# A minibinder for a CopG-like protein from Okeania

We start with a helical minibinder of 87 residues, which lays its first and third helices against a CopG-like ribbon-helix-helix domain-containing protein from Okeania sp. KiyG1. Every structure here is computed, and every effect on binding is predicted from the modelled interface rather than measured.

Here is the target, possibly one domain of the full protein: MRNYFKMPESEEKVRLTVFVPPWVRTALKQKLAPTTISQSQFVANLLESVLLEEGYGPQEKKYTSLVELVEFNYETLLADTTISKQVLDQLIKGKRPDTVTALRIALALDMQESDIKNLTENQERKEDVKNSV

And here is the starting binder: SLAERMDQTLFAMQIGQEISAAKQEIFGVLDKPAPREETLRSIASLQKKLAKIAKKAAKVKYPITRAEVQRLGNDVASAVNVYAGEV

In silico complex, binder last:
Amino acid sequence: MRNYFKMPESEEKVRLTVFVPPWVRTALKQKLAPTTISQSQFVANLLESVLLEEGYGPQEKKYTSLVELVEFNYETLLADTTISKQVLDQLIKGKRPDTVTALRIALALDMQESDIKNLTENQERKEDVKNSV
Amino acid sequence: SLAERMDQTLFAMQIGQEISAAKQEIFGVLDKPAPREETLRSIASLQKKLAKIAKKAAKVKYPITRAEVQRLGNDVASAVNVYAGEV
Repeated sequence: MRNYFKMPESEEKVRLTVFVPPWVRTALKQKLAPTTISQSQFVANLLESVLLEEGYGPQEKKYTSLVELVEFNYETLLADTTISKQVLDQLIKGKRPDTVTALRIALALDMQESDIKNLTENQERKEDVKNSV
Repeated sequence: SLAERMDQTLFAMQIGQEISAAKQEIFGVLDKPAPREETLRSIASLQKKLAKIAKKAAKVKYPITRAEVQRLGNDVASAVNVYAGEV
């Protein structure tokens, strides 16, 4: 699960409009004044934290292979890392990542390098089972 | 309480800013060609920074903040093994 307390470049945001008493806006402005955090960011994260704790969050995507992970996150990896399109395309074809590439993927997706390697191993185990009689 | 949740949310967001900056530094180290010893010094500096962030994160009630700092620390430790092992 990505740490939602970071201020990420989110591509999927929608507007939620609320009306509050003027004193609420003033108090929030005073609370945030010593920070670089906007009122919008603070309110969104506060609400998100409550809804996630109560079980209303989206289901986490579970990947069964590195190919699936790279396909699902292709545009994010292109945008957020220096991994070349050629390398990403090779990973989609089932090639193993080198360690630095695995680290870059893990950092971009807030995972561990071991998670990336485990997905590669799971992919290979599924192929071995499929070939067994 | 609501008041405590608001304070903890703000604290976690401020730590999140530090985490994001540290992650960008890690990407910079991985992406920049540099002599091995310079890279290892940069990684050591990043480990010190992450240790300070981890101390702050330990005071946050939200475990997701601590978990991310731990994941970053493990990834940086993996980077040490890559660059030190290439000697």

Helix 1 spans two patches. At its beginning, binder Met6, Thr9, Leu10 and Met13 gather around target Phe42. Farther along, binder Lys23, Ile26 and Phe27 meet target Leu107, and binder Asp31 forms a salt bridge with target Arg104. On helix 3, binder Ile64 rests against the target's N-terminal stretch, while binder Glu68 and Arg71 lie beside target Asp110. We compare each mutant with the running best, which for now is this design.

1. The predicted effect of K23L+T65M on affinity is severely detrimental. Binder Lys23 had been lying against target Leu107 and hydrogen bonding to its backbone, whereas binder Thr65 only grazed target Asn3 and Phe5. The mutant cannot be placed reliably on the target. A leucine side chain cannot donate that hydrogen bond, which is a plausible cause, but the two swaps are not separated. We keep the starting design.

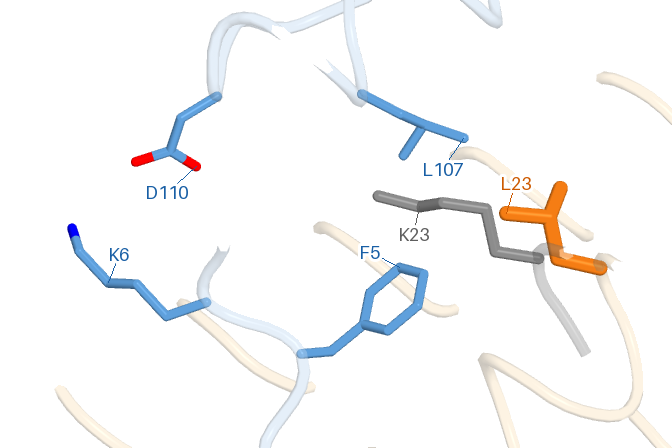
K23L is shown with the old side chain in gray, the new one in orange, and target Phe5, Lys6, Leu107 and Asp110 in blue. In every panel, a dashed line is a polar contact in that particular model; the text goes by what most predictions agree on, which may be fewer bonds.

2. With T9V+L10T, the binder's predicted hold on the target loosens. Binder Val9 keeps the neighbours that threonine had. Binder Leu10, however, was nestled among target Lys31, Leu32, Thr35, Ile37 and Phe42, and the shorter, more polar Thr10 scarcely reaches them. An underfilled hydrophobic pocket is the likely explanation, although binder Arg71 also loses its salt bridge to target Asp110. Neither swap stays.

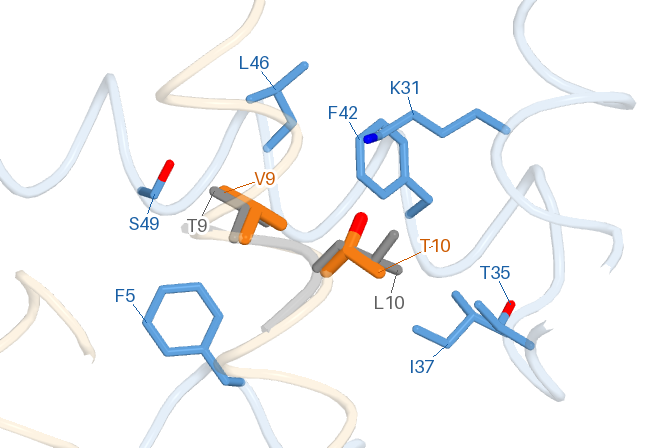
T9V+L10T is shown among target residues including Lys31, Ile37, Phe42 and Leu46.

3. In the S20A mutant, binding is expected to be about as strong as in the running best. Binder Ser20, on helix 1, only brushes target Lys6, and alanine makes no lasting contact. The hydroxyl seems to contribute little, and we leave serine in place.

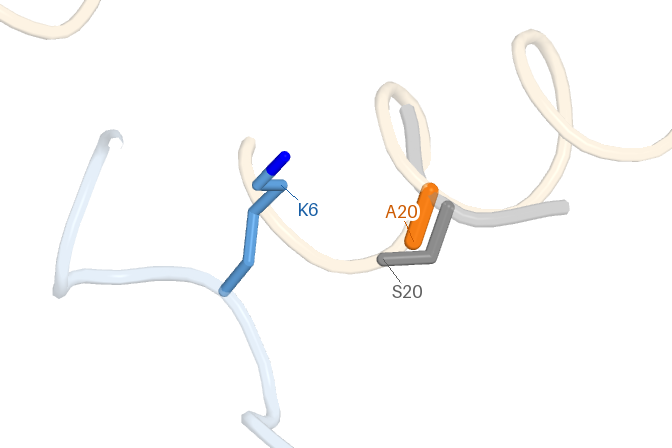
S20A is shown beside target Lys6.

4. Introducing L30W is predicted to lower binding. Binder Leu30, late in helix 1, hydrogen bonds through its backbone to target Arg104. Tryptophan spreads across target Val100, Leu103, Arg104 and Leu107, but contacts rearrange elsewhere: among other changes, binder Ile26 leaves target Leu107, and binder Arg5 loses its salt bridge to target Glu53. The large ring may disturb how the helix sits. We drop it.

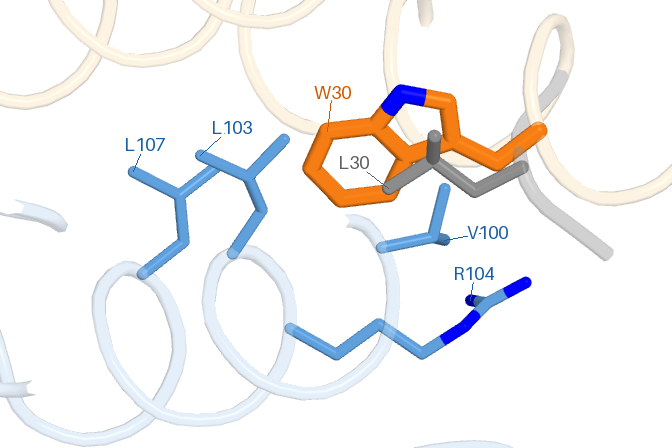
L30W is shown with target Val100, Leu103, Arg104 and Leu107.

5. For K23A+Y62L, the computed effect on affinity is strongly detrimental. Alanine removes the long binder side chain that reached target Leu107, and leucine replaces a ring in the binder's loop that leaned on target Phe5 and Ser49. No dependable arrangement of the complex emerges. Suspicion falls on binder Lys23 again, though it has again changed in company. The starting design stands.

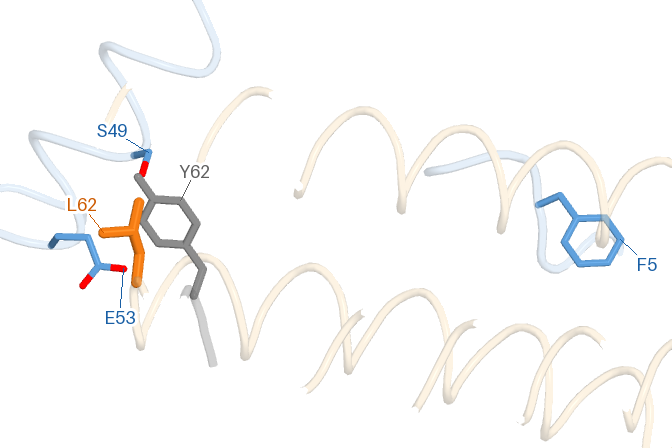
Y62L is shown near target Phe5, Ser49 and Glu53.

6. With L30A+R71K, the modelled hold on the target loosens drastically. Binder Arg71, on helix 3, had a salt bridge to target Asp110 and a hydrogen bond to its backbone. Lysine keeps the charge but lacks arginine's broad hydrogen-bonding head, while alanine shrinks the binder's surface near target Arg104. Either could matter, and the mutant's placement is too uncertain to tell us. Both are discarded.

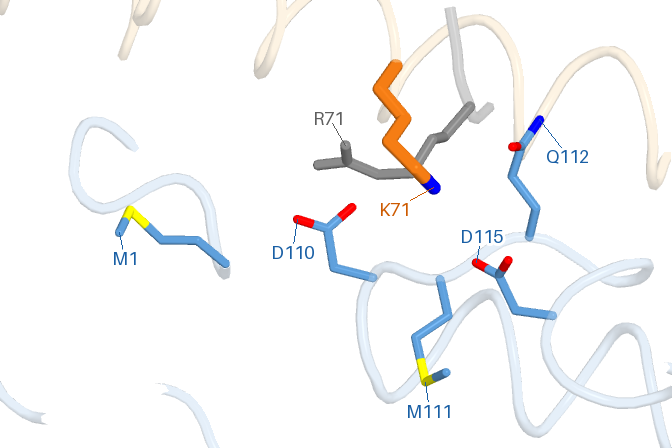
R71K is laid onto the earlier design's pose, near target Asp110, Met111 and Gln112.

7. In the L10F+E68L mutant, predicted binding is stronger than in the running best. Binder Phe10 sits against target Leu32, Thr35 and Ile37. Binder Glu68 had polar links to target Asn3 and Lys6 but lay near the negative Asp110; leucine instead meets target Phe5. The binder shifts, its Lys23 forming a salt bridge with target Asp110 and its Ile64 reaching target Leu52 and Glu53. Relief of charge repulsion may help, but neither swap can claim the credit alone. Both enter the running best.

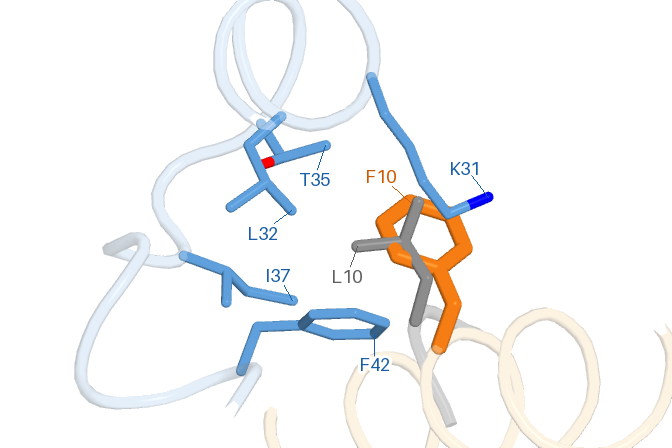
L10F is shown among target Lys31, Leu32, Thr35, Ile37 and Phe42.

8. Introducing Q17A+K23Y is expected to lower binding sharply. Alanine cannot make binder Gln17's hydrogen bond to target Thr36, and tyrosine cannot make binder Lys23's salt bridge to target Asp110. The complex has no trustworthy geometry. Three different replacements of this lysine now share that result, suggesting that it is an anchor, though none is tested alone. We keep neither swap.

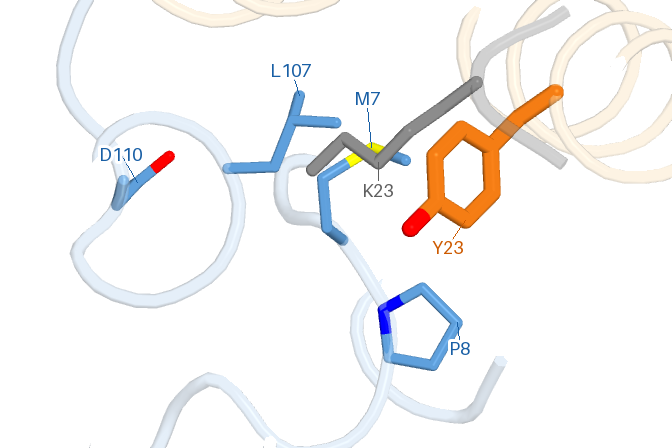
K23Y is shown with target Met7, Pro8, Leu107 and Asp110.

9. From Q17L+L72I, no real effect on affinity is expected. Binder position 17 trades its hydrogen bond to target Thr36 for nonpolar contact with target Tyr4 and Ile37. On helix 3, binder Ile72 only skims target Tyr4 and Asp110, which leucine met more fully. Gains and losses may cancel, and the running best is unchanged.

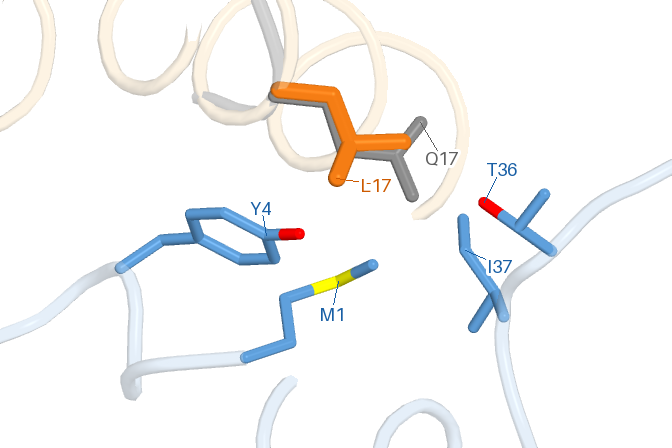
Q17L is shown with target Met1, Tyr4, Thr36 and Ile37.

10. With D75N, the binder's predicted hold tightens. Binder Asp75, on helix 3, lay against target Asp110 and Met111, putting two acids together. Asparagine keeps those contacts and adds a hydrogen bond to the backbone of target Asp110. This swap stands alone, so it earns the credit, probably because an amide of similar size removes a like charge and supplies a donor. We carry it forward.

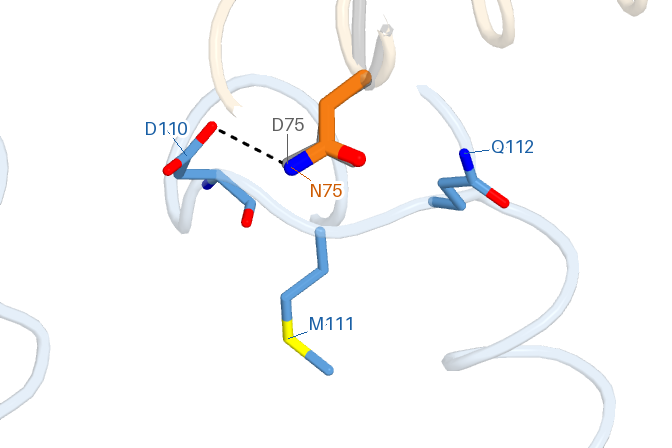
D75N is shown beside target Asp110, Met111 and Gln112.

11. In the I64V mutant, computed binding is about as strong as in the running best. Both binder residues touch target Leu52 and Glu53, and both hydrogen bond to that glutamate through their own backbone. Isoleucine's extra carbon appears dispensable, but with no gain, the swap is not adopted here.

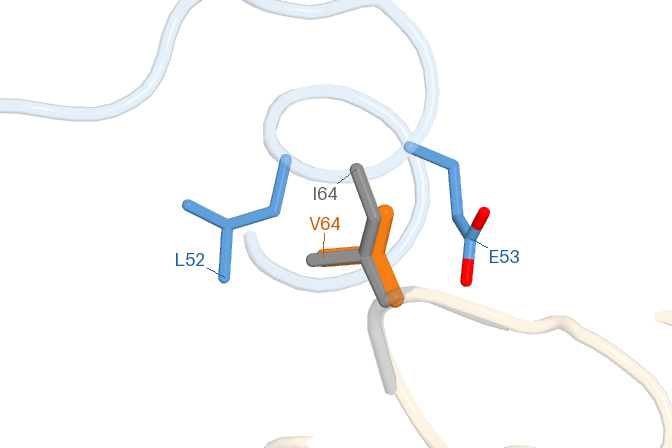
I64V is shown against target Leu52 and Glu53.

12. Introducing F10I+I64V is predicted to raise binding. Binder Ile10 keeps target Lys31 and Leu32, gives up Thr35 and Ile37, and reaches target Phe42. Binder Val64 preserves the existing contacts. Since I64V alone made no clear difference, the gain most likely comes from F10I, whose branched side chain may fit this pocket better than a flat ring. The pair becomes part of the running best.

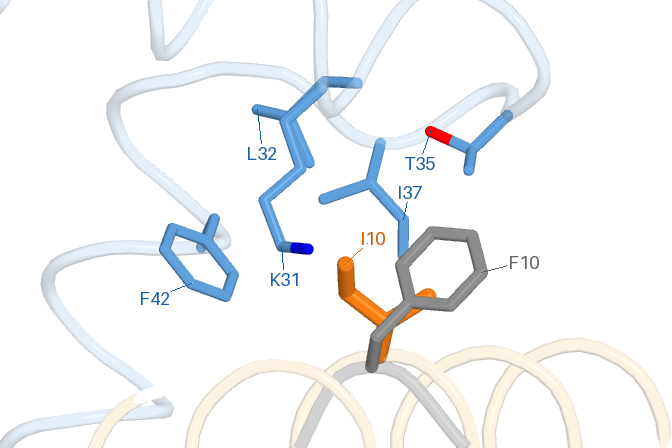
F10I is shown among target Lys31, Leu32, Thr35, Ile37 and Phe42.

13. The modelled effect of G16L+P63Y on affinity is heavily detrimental. Binder Gly16 had no regular partner, and leucine now reaches target Phe5; binder Tyr63 presses on target Glu53, which proline hardly met. But the binder moves, and its Val64 loses target Leu52 and Glu53, hydrogen bond included. Added bulk or the loss of proline may unseat the start of helix 3. We discard both.

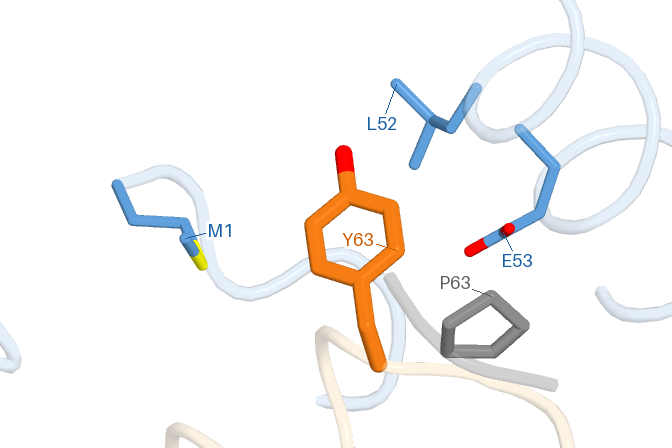
P63Y is shown with target Met1, Leu52 and Glu53, the old binder laid onto the new pose.

14. With T9L+V64K, the hold on the target is expected to loosen. Binder Leu9 meets target Phe42, Asn45 and Leu46, just as threonine did. Binder Lys64 hydrogen bonds to the target backbone but gives up nonpolar contact with target Leu52, and binder Tyr62 and Thr65 each lose an interaction with target Glu53. That corner may prefer a compact hydrophobic residue, though crowding at binder position 9 is also possible. Neither swap is kept.

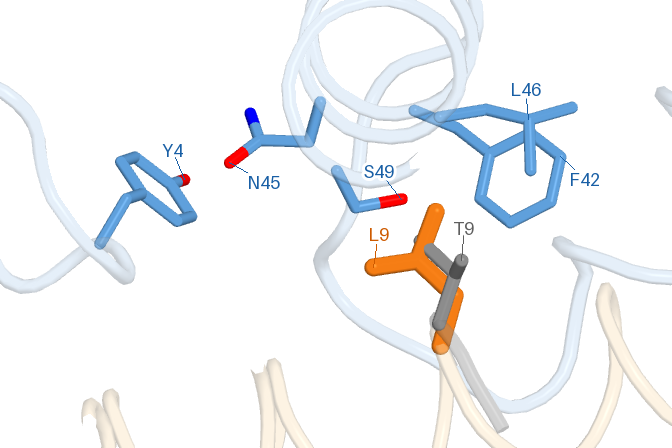
T9L is shown with target Tyr4, Phe42, Asn45, Leu46 and Ser49.

15. In the Y62S+S78D mutant, predicted binding roughly matches the running best. Binder Ser62 hydrogen bonds to target Glu53, where tyrosine simply rested against it. Binder Asp78 stays beside target Gln112 and adds a hydrogen bond to the backbone of target Glu113. Binder Arg5 regains its salt bridge, but binder Val64 and Thr65 lose hydrogen bonds, perhaps evening things out. We leave this pair behind.

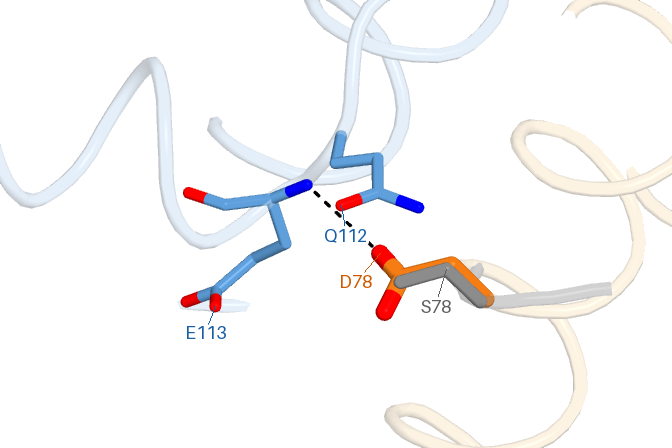
S78D is shown beside target Gln112 and Glu113.

16. Introducing R71Q+A79S is expected to leave binding essentially intact. Binder Arg71 now pairs with target Glu60, and glutamine gives up that salt bridge for a glancing contact with target Met1. Binder Ser79 touches target Leu107 as alanine did. In this pose, at least, the arginine appears replaceable. The running best stays.

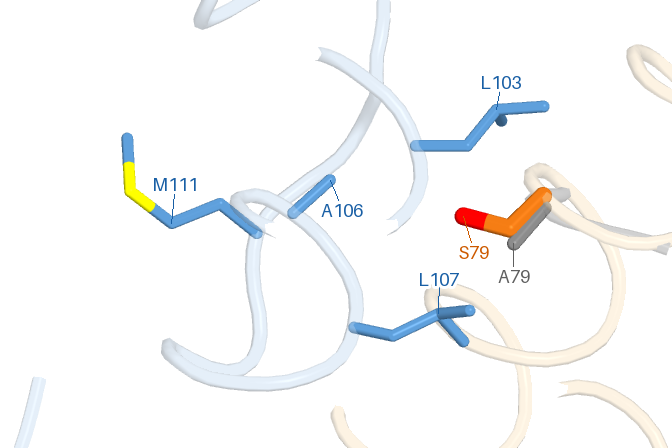
A79S is shown with target Leu103, Ala106, Leu107 and Met111.

17. For E86S, no appreciable effect on affinity is predicted. Binder Glu86, near the end of helix 3, rests against target Thr99, and serine does not maintain that contact. This edge of the interface apparently contributes little. We retain glutamate.

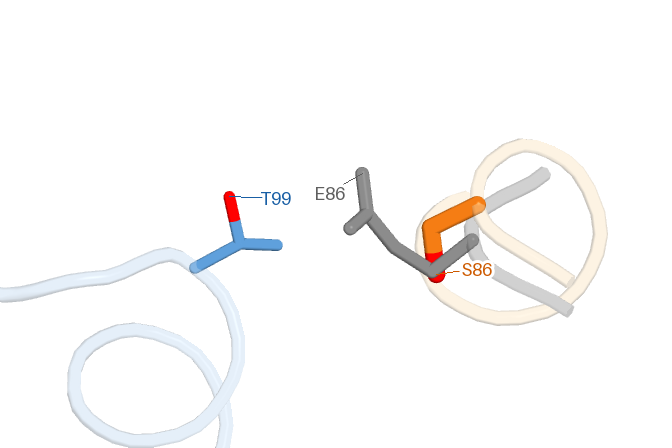
E86S is shown near target Thr99.

18. With Q14M+L72I, the computed hold on the target is about unchanged. At binder position 14, glutamine and methionine alike only graze target Thr35 and Ile37. Binder Leu72 lay against target Asn3 and Asp110, while isoleucine lightly touches target Tyr4 and Asp110. Both pairs containing L72I come out level, suggesting some latitude there. Neither swap is taken.

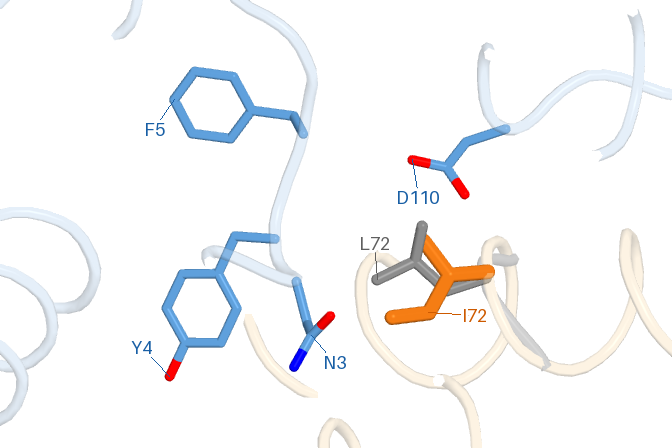
L72I is shown with target Asn3, Tyr4, Phe5 and Asp110.

The best design overall is therefore mutant 12, which carries L10I+I64V+E68L+D75N relative to the start. It is predicted to bind far better than the starting design, and its interface is modelled with confidence.

Here is its sequence: SLAERMDQTIFAMQIGQEISAAKQEIFGVLDKPAPREETLRSIASLQKKLAKIAKKAAKVKYPVTRALVQRLGNNVASAVNVYAGEV

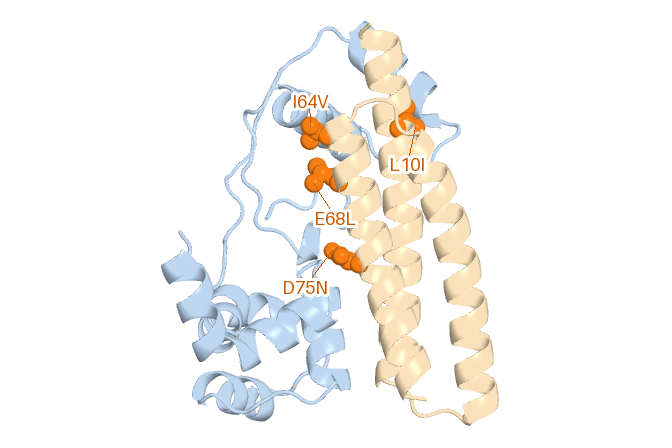
The whole final complex is shown with the target in pale blue, the binder in pale orange, and the side chains of L10I+I64V+E68L+D75N as orange spheres.

So what does this target want? Along helix 1, the predictions favor a largely hydrophobic face around target Phe42, made of binder Met6, Thr9, Ile10 and Met13. Isoleucine looks the best of the residues tried at position 10. Farther along, they favor keeping binder Lys23, whose length and charge let it reach both the backbone of target Leu107 and the acid of target Asp110, and keeping leucine at binder position 30. Binder Phe27 and Asp31 also sit in this patch, although no mutant tests them.

Along helix 3, the predictions favor valine or isoleucine at binder position 64, against target Leu52 and Glu53, and a neutral hydrogen-bond donor at binder position 75, beside target Asp110. Leucine at binder position 68 fits as well, on evidence from a paired swap. Binder positions 14, 20, 72 and 86 tolerate the changes tried.

They argue most directly against tryptophan at binder position 30 and an acid at 75. With less certainty, because the swaps come in pairs, they also argue against replacing binder Lys23, putting a small polar residue at 10 or lysine at 64, and adding bulk at 16 and 63 together. On this target, a new contact seems worth having only if both helices stay well seated.